A tyrosine on a helix, with an arginine one turn further along, was the landmark of this site on a PadR family transcriptional regulator from Saccharothrix saharensis. The binder was a nanobody, numbered here straight along its chain rather than by an antibody scheme.

Target sequence: MTPHTRVVLAAVLANHARGEETYGSAVSTERGMYPATVIPILHRIEVLGWLTSRVESDDEWPGDRPRRRYYRPVPGYDARIRDALAEADRRRPLPTLAPLPAKRRTNPG

Starting nanobody: QVQLQESGGGLVQAGGSLRLSCAASGSISRFYNMTWYRQAPGKQREWVATMINGGDTSYASSVEGRFTLSRDNAKNTVYLQMNSLKPEDTAVYYCNLGSPGREYWGQGTQVTVSS

Co-folded model of the target and the binder:
């Protein structure tokens, strides 16, 4: 599981915990990632079957921009995503998701 | 446009078995997830079981070990085999198939388990 994939999945789970779905540009803005990185990740995880998506409804869509695609965990898979992230973090903590051992890191170049 | 038709519900005594079917009007290989939900009177709809792309399955703890998902791609049908049924399994059961950007619902089939 790549660092970018972990960041995207963590964003999806955080939104899901608040009762919210996730769209690509929100992740881009909130996590400092390009849409060209985020959108393919969301799609690949949907193809795996861990996420499902819907296109923005007429009631939600203001008409002055392209319709958003909203993602959420497939039912019964939010816990599996959490477990996968916890395992990945246990093996290799991300700088943005876990405290770094500040004074122990050297810059290898 | 995909249409889903559920069948196989009915009245059964506790300890009995039923097999629910969800027939799709098109190929089910295009769906990345296949989910059963149920809703008892006066309760919120609850998740029962999901099959995802590649055939992996997940079950709610209340049904694990008693219910089994399967599919038959040639018949474009998803099945929920329900064994060791209990009165608390009484509900309307709904099939949901998900594809990118869309999901499809069946009309529901009633399952009633008598003591």
């Amino acid at each position: 599981m790549t660092p970018h994939t972990r960041v995207v999945l963590a964003a999806v789970l955080a939104n899901h915990a608040r009762g919210e779905e996730t769209y690509g540009s929100a992740v881009s803005t909130e996590r400092g990632m390009y849409p060209a990185t985020v959108i393919p990740i969301l799609h690949r995880i949907e193809v795996l079957g861990w996420l499902t998506s819907r296109v923005e409804s007429d009631d939600e869509w203001p008409g002055d921009r392209p319709r958003r695609r909203y993602y959420r965990p497939v039912p019964g898979y939010d816990a599996r995503i959490r477990d996968a992230l916890a395992e990945a973090d246990r093996r290799r903590p991300l700088p943005t998701l876990a405290p770094l051992p500040a004074k122990r890191r050297t810059n290898p170049g | 446009q995909v249409q889903l038709q559920e069948s196989g519900g009915g009245l059964v005594q506790a300890g009995g078995s039923l097999r629910l079917s969800c027939a799709a009007s098109g190929s089910i290989s295009r769906f990345y997830n296949m989910t059963w939900y149920r809703q008892a009177p006066g309760k919120q709809r609850e998740w029962v079981a999901t099959m995802i792309n590649g055939g992996d399955t997940s079950y709610a703890s209340s049904v694990e070990g008693r219910f089994t998902l399967s599919r038959d791609n040639a018949k474009n049908t998803v099945y929920l085999q329900m064994n060791s049924l209990k009165p608390e399994d009484t509900a309307v059961y709904y099939c949901n198939l998900g594809s990118p950007g869309r999901e499809y619902w069946g009309q529901g089939t009633q399952v009633t388990v008598s003591s």

All structures and effects on binding described here were computed, not measured. On the target, the landmark pair was Tyr77 and Arg80, preceded by a loop of Val74, Pro75 and Gly76. Nearby, a helix carrying His43, Glu46, Val47 and Leu48 ran through Gly49 into a strand containing Thr52 and Ser53. Mutations always refer to the nanobody, and the residues it touches belong to the target. Each variant was made from, and compared with, the best design so far.

## Variant 1: I52L/N53D/G101V

In CDR2, Ile52 lay against the target's Gly49 and Tyr77, and Asn53 hydrogen-bonded to the Val47 backbone. In CDR3, Gly101 made backbone hydrogen bonds with the target's Ser53 and Val55. The variant was expected to be a much weaker binder. No reliable pose emerged, so the responsible mutation could not be identified.

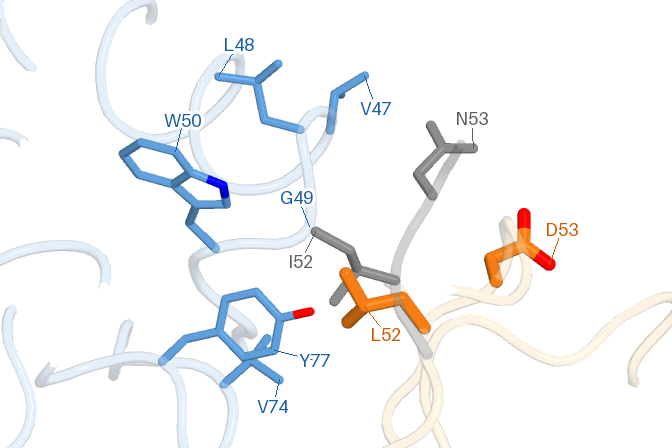
I52L and N53D near the target's Val47, Gly49 and Tyr77, with old side chains gray, new ones orange and target residues blue. Throughout, dashed lines are the polar contacts of just the one model drawn; only those that persist from model to model count as bonds in the text.

## Variant 2: T35V/N53R

Thr35 in CDR1 rested on the target's Pro75, while Asn53 had its hydrogen bond to Val47. This pair was superior by the score and became the best design so far. Val35 stayed on Pro75, whereas Arg53 only grazed Val47. Replacing a hydroxyl with a methyl may have suited the nonpolar proline ring, but neither mutation was tested alone.

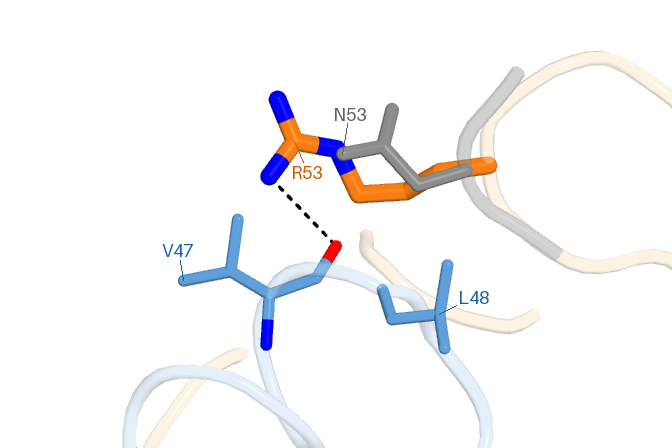
N53R beside the target's Val47 and Leu48.

## Variant 3: Y32L/I52F/G101E

Tyr32 in CDR1 covered the target's Glu46 and Val47, Ile52 met Gly49 and Tyr77, and Gly101 bonded to the strand. The result was far inferior by the score. The pose shifted: Leu32 had no lasting contact, Glu101 only brushed Arg69, and Phe52 lay against Val74, Gly76, Tyr77 and Arg80. Three other nanobody residues lost interactions with Tyr77, perhaps because the larger ring did not fit the isoleucine's place.

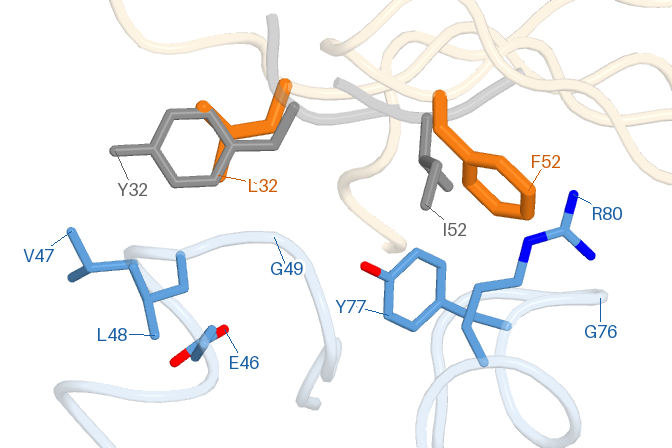
I52F and Y32L near the target's Glu46, Val47 and Tyr77, with the old binder laid onto the new pose.

## Variant 4: Y32P/S99T

Tyr32 sat on Glu46 and Val47, and Ser99 in CDR3 lightly touched the target's Glu46 and Ser53. A much weaker binder was predicted, with no trustworthy pose. Proline restricts the backbone and might have distorted CDR1, although there were no contacts to check this against.

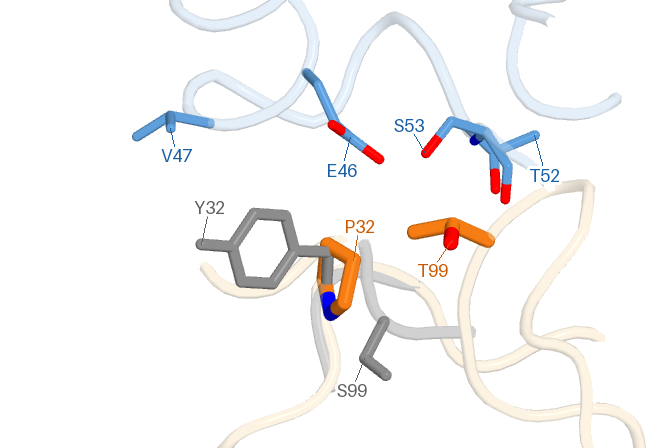
Y32P and S99T laid onto the earlier design's pose, near the target's Glu46, Val47 and Ser53.

## Variant 5: Y32N/M34V

Tyr32, on the target's helix, was changed along with Met34, which had no persistent contact. The score rated this variant inferior. Asn32 touched Val47 and hydrogen-bonded to the Glu46 backbone. However, Gly101 gave up its backbone pairing with the target's Ser53 and Val55 while gaining a bond to Glu46, possibly a poor trade.

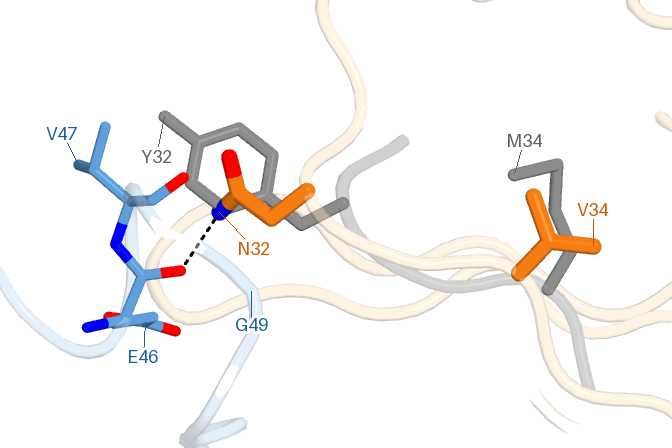
Y32N and M34V, with the target's Glu46, Val47 and Gly49.

## Variant 6: Y32A/N33Y

Tyr32 lay over Glu46 and Val47, and its neighbor Asn33 touched the target's Val74. Predicted binding was about the same, and the variant was not kept. Ala32 only skimmed the end of the helix, while Tyr33 contacted Val74 and the target's Thr52, hydrogen-bonding to the latter. Gains at one position may have offset losses at the other.

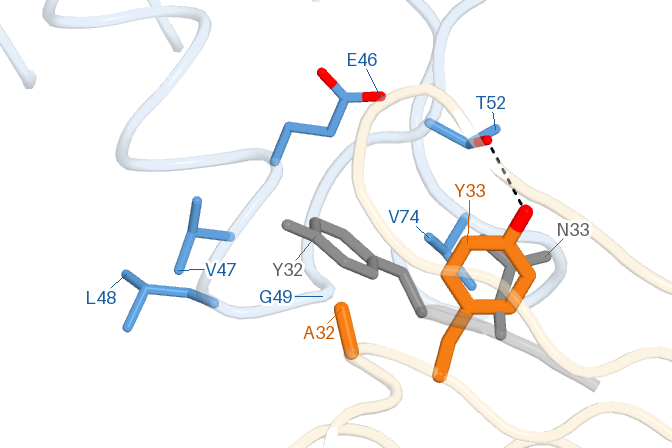
N33Y and Y32A near the target's Val47, Thr52 and Val74.

## Variant 7: R53N/D56R

Arg53 made only glancing contact with Val47, whereas Asp56 in CDR2 hydrogen-bonded to Tyr77 and formed a salt bridge with Arg80. This combination was expected to bind more weakly. Asn53 regained its bond to the Val47 backbone, but Arg56 placed a positive charge beside Arg80. Trading attraction for repulsion was the likely cost.

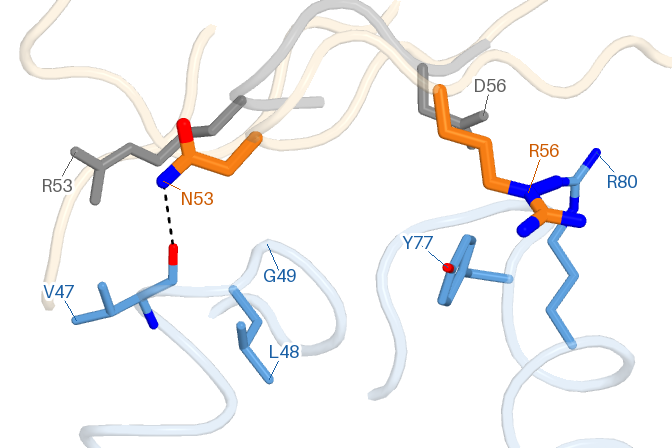
D56R and R53N, with the target's Val47, Tyr77 and Arg80.

## Variant 8: R30S/N33F/S58P

Arg30 in CDR1 had no stable contact, and Asn33 touched Val74. Ser58 in CDR2 rested on Gly76 and Tyr77, hydrogen-bonding to the Gly76 backbone. By the score, the variant was inferior. Phe33 reached the target's Thr52 as well as Val74, but Pro58 kept only the Tyr77 contact. Gly101 also lost two bonds to the strand, so the missing hydrogen bonds may have outweighed the added packing.

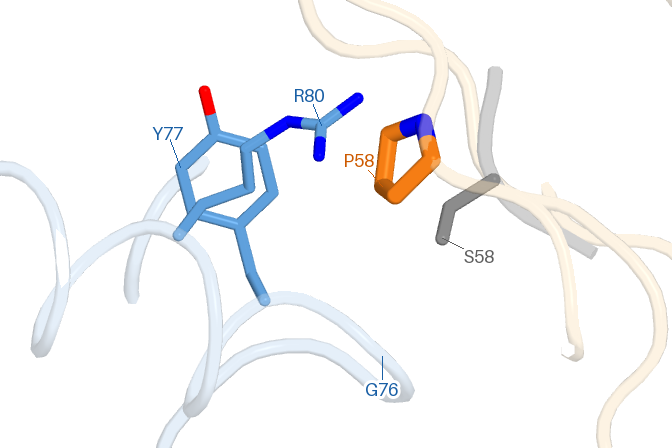
S58P beside the target's Gly76, Tyr77 and Arg80.

## Variant 9: V35I/S99N

Val35 sat on Pro75, and Ser99 just reached the target's Glu46 and Ser53. These modest substitutions were expected to give a far weaker binder. Ile35 still touched Pro75, Asn99 made no lasting contact, and Gly101 lost two bonds to the strand. Those changes did not readily explain so large a drop.

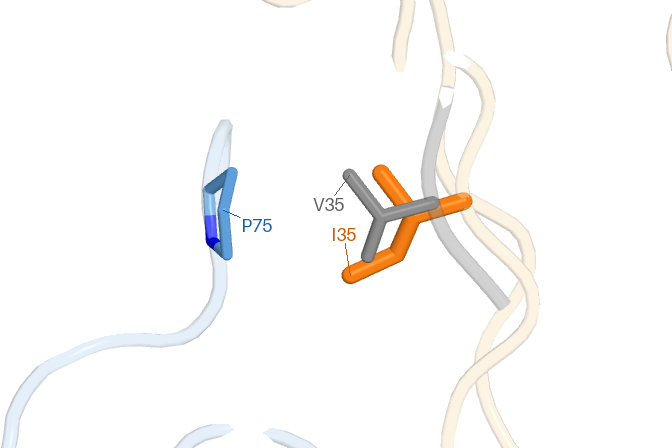
V35I against the target's Pro75.

## Variant 10: Y32D/S58Q

Tyr32 covered Glu46 and Val47, while Ser58 bonded to the Gly76 backbone. The variant came out inferior by the score. Asp32 brought a negative charge close to Glu46, a plausible penalty, and Gln58 touched Gly76 and Tyr77 without the hydrogen bond. The salt bridge from the nanobody's Glu103 to Arg72 also disappeared.

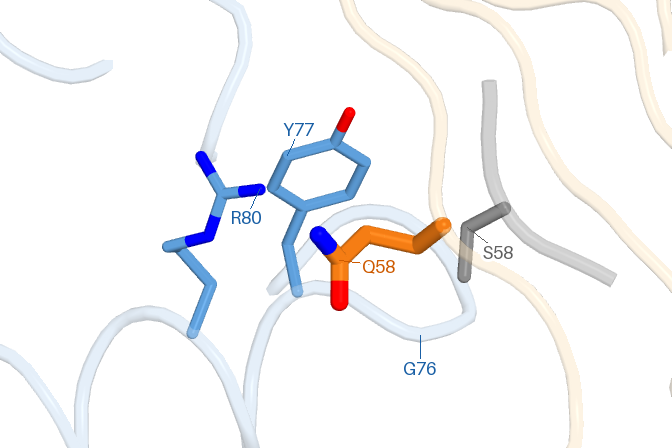
S58Q near the target's Gly76, Tyr77 and Arg80.

## Variant 11: N33Y/T57I/G101F

Asn33 touched Val74, Thr57 in CDR2 grazed Tyr77 and Arg80, and Gly101 paired with the strand. Much weaker binding was predicted. Tyr33 lay against the target's Thr52, Val74 and Pro75, and the Ile57 backbone bonded to Arg80, but Phe101 had no stable contact. Since Tyr33 had been tolerated in variant 6, suspicion fell on the other two mutations, particularly the loss of glycine's backbone bonds.

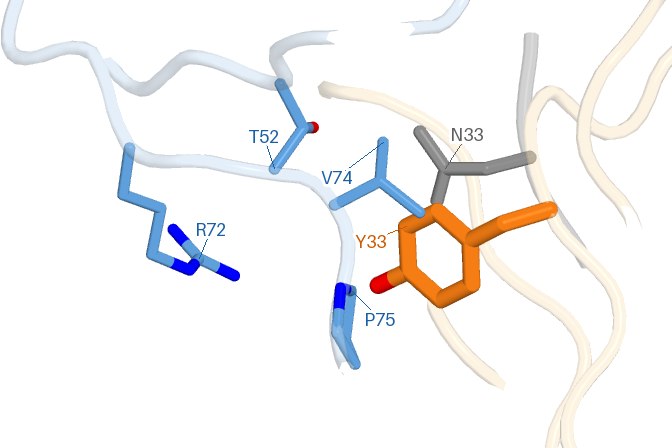
N33Y among the target's Thr52, Val74 and Pro75.

## Variant 12: Y32K/R53G

Tyr32 contacted both Glu46 and Val47, and Arg53 brushed Val47. The score placed this variant far below the best design so far. Lys32 touched Val47 but formed no salt bridge with Glu46, and Gly53 made no lasting contact. Removing two large side chains from the end of the helix, one of them entirely, may have left it poorly covered.

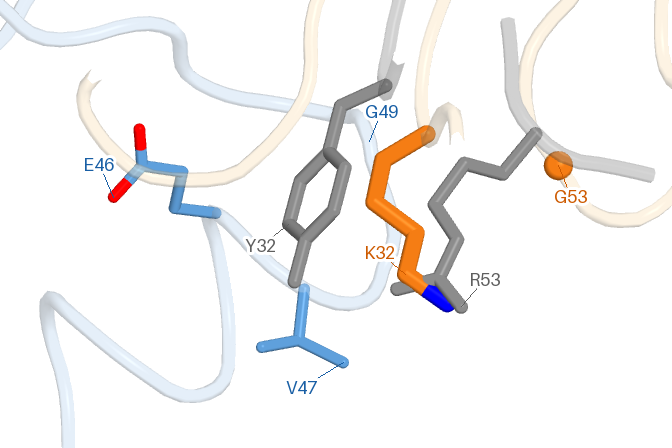
Y32K and R53G near the target's Glu46, Val47 and Gly49.

## Variant 13: Y32S/N33F/S58P

Tyr32 lay on the helix, Asn33 on Val74, and Ser58 on Gly76 and Tyr77. This variant was expected to be a stronger binder and became the best design so far. Ser32 hydrogen-bonded to the backbones of Glu46 and Val47, Phe33 met the target's Thr52 and Val74, and Pro58 rested on Gly76 and Tyr77. The nanobody's Arg53 and Trp47 gained bonds to the Leu48 and Pro75 backbones, respectively.

Variant 8 had shared N33F/S58P, so the difference lay in adding Y32S, keeping Arg30, or both. A small hydroxyl side chain probably suited the end of the helix, where backbone carbonyls often lack partners.

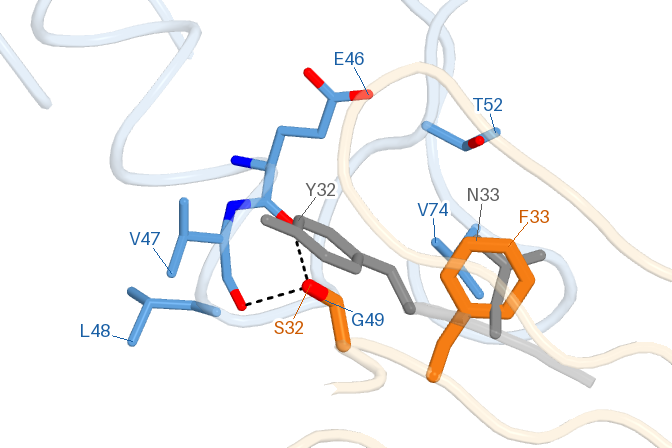
Y32S and N33F, with the target's Glu46, Val47, Thr52 and Val74.

## Variant 14: I52F/D56M

Ile52 sat against Gly49 and Tyr77, while Asp56 held Tyr77 and Arg80. The variant was far inferior by the score and had no dependable pose. Methionine could not replace the salt bridge, and Phe52 had now appeared in two large losses, though never alone.

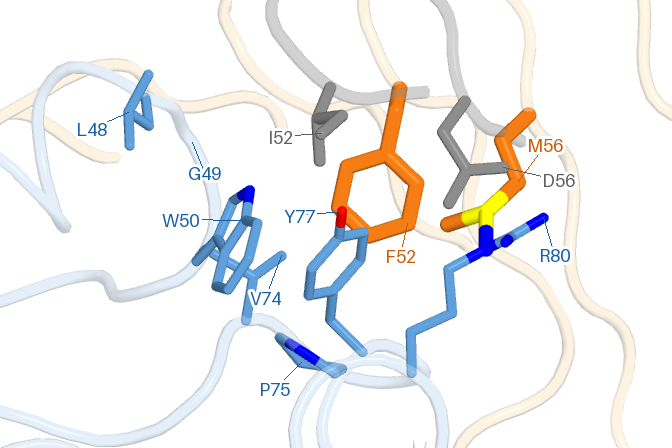
I52F and D56M near the target's Gly49, Tyr77 and Arg80.

## Variant 15: I52V/S99Y/G101N

Ile52 touched Gly49 and Tyr77, Ser99 skimmed Glu46, and the Gly101 backbone now bonded to Glu46. The score was essentially unchanged, so the best design so far stood. Val52 preserved both contacts, and Tyr99 made no persistent one. Asn101 kept the Glu46 bond and added another to the target's Arg69, suggesting that glycine was not essential in this arrangement.

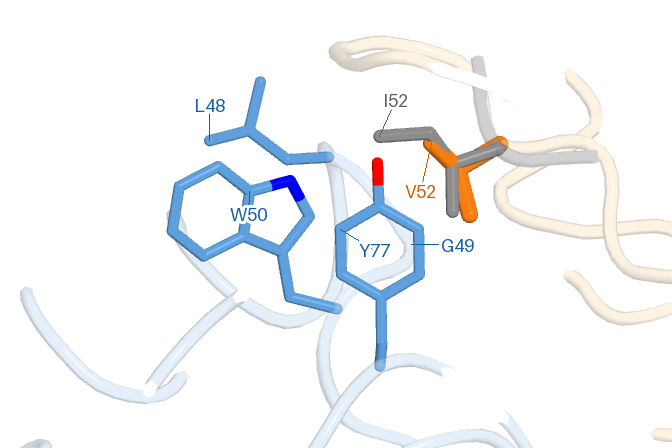
I52V beside the target's Gly49 and Tyr77.

## Variant 16: I52V/R53N/D56R

Ile52 had its two contacts, Arg53 bonded to the Val47 and Leu48 backbones, and Asp56 paired with Arg80. A weaker binder was expected from this set. Val52 and Asn53 reproduced their predecessors' interactions, which pointed to Arg56, again next to the like-charged Arg80, as the probable cause.

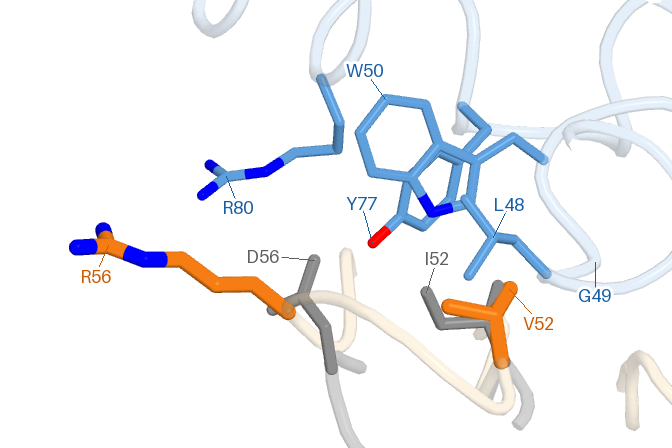
I52V and D56R, with the target's Gly49, Tyr77 and Arg80.

## Variant 17: F33Y/G54S

Phe33 lay against the target's Thr52 and Val74, and Gly54 in CDR2 had no stable contact. The pair was superior by the score and was carried forward. Tyr33 kept the packing and added a hydrogen bond to Thr52, although CDR3 lost interactions with Glu46, Thr52 and Arg72. The new hydroxyl was the most visible explanation, but Ser54, still without a lasting contact, could have helped indirectly.

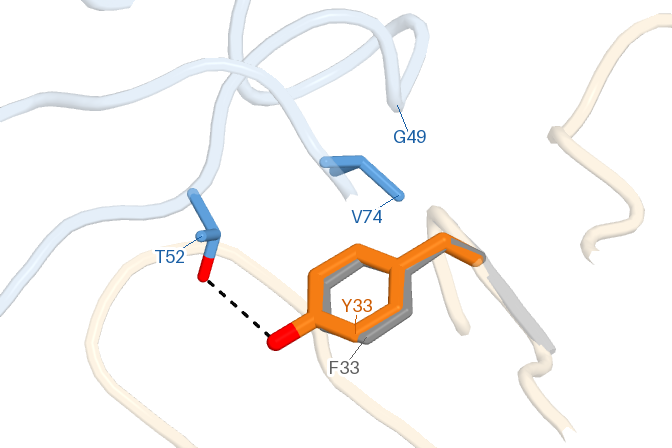
F33Y near the target's Gly49, Thr52 and Val74.

## Variant 18: S32L/Y33F

Ser32 hydrogen-bonded to the Glu46 and Val47 backbones, and Tyr33 to the target's Thr52. This variant was predicted to be a weaker binder. Leu32 and Phe33 still rested on those residues but lost all three bonds, and Arg53 lost its link to Leu48. Nonpolar contact apparently did not make up for the two hydroxyls.

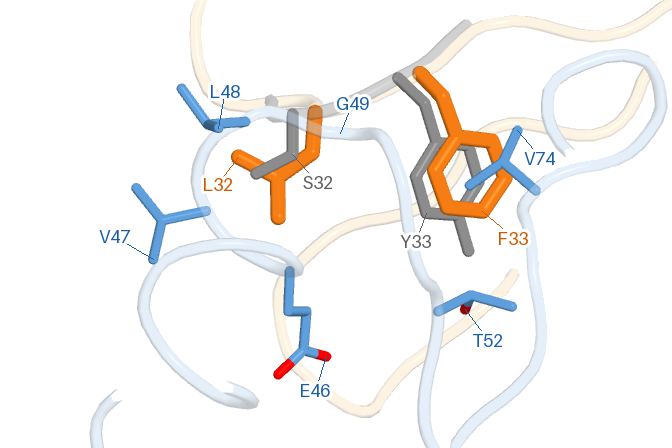
S32L and Y33F, with the target's Glu46, Val47, Thr52 and Val74.

## Variant 19: I52V/D56Q

Ile52 contacted Gly49 and Tyr77, and Asp56 had its Tyr77 hydrogen bond and Arg80 salt bridge. The score judged the variant inferior. Val52 kept its contacts, and Gln56 hydrogen-bonded to Arg80, but without a charge it could form no salt bridge. That suggested the charge itself mattered.

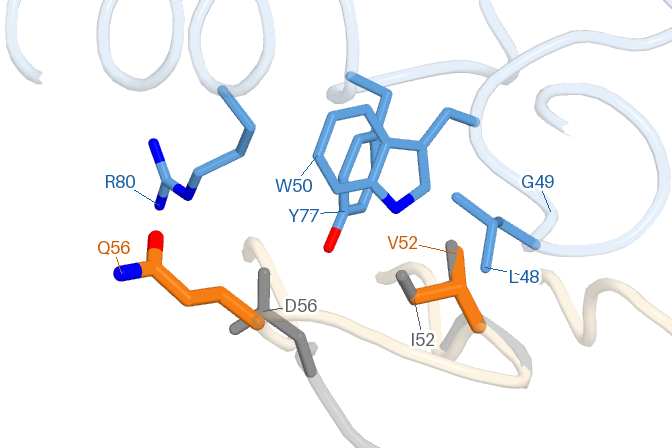
I52V and D56Q near the target's Gly49, Tyr77 and Arg80.

## The resulting design

The best design overall was variant 17, carrying Y32S/N33Y/T35V/N53R/G54S/S58P relative to the start. It was expected to be a much stronger binder than the starting nanobody, and its interface was modelled with confidence.

Final sequence: QVQLQESGGGLVQAGGSLRLSCAASGSISRFSYMVWYRQAPGKQREWVATMIRSGDTPYASSVEGRFTLSRDNAKNTVYLQMNSLKPEDTAVYYCNLGSPGREYWGQGTQVTVSS

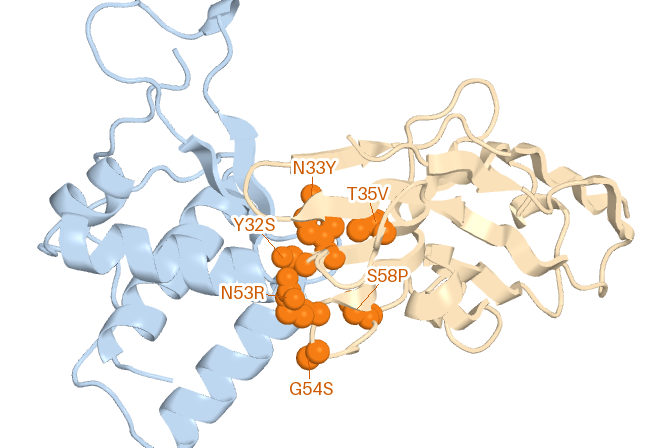
The whole final complex, with the target pale blue, the binder pale orange and the side chains that differ from the start as orange spheres.

## What this target wants

The predictions favored an acidic side chain at nanobody position 56, where aspartate engaged both Tyr77 and Arg80. Around it, they favored a compact, branched residue at 52 against Gly49 and Tyr77, with isoleucine retained and valine apparently tolerated. Pro58 covered Gly76, Tyr77 and Arg80, while the nanobody's Tyr37, Trp47 and Thr50 held Pro75.

At the other helix, the predictions favored hydrogen bonds to the target's backbone, supplied by Ser32 and Arg53, with the nanobody's Pro100 resting on His43, Glu46 and Val47. At position 33, they favored tyrosine, whose ring met Val74 and whose hydroxyl could reach the target's Thr52.

The choices to avoid were a positive or neutral residue at 56, phenylalanine at 52, and an acid, lysine, proline or leucine at 32. Valine, glutamate and phenylalanine at 101 also appeared only in large predicted losses. Because every variant combined mutations, these preferences remained inferences, best supported where a pattern recurred.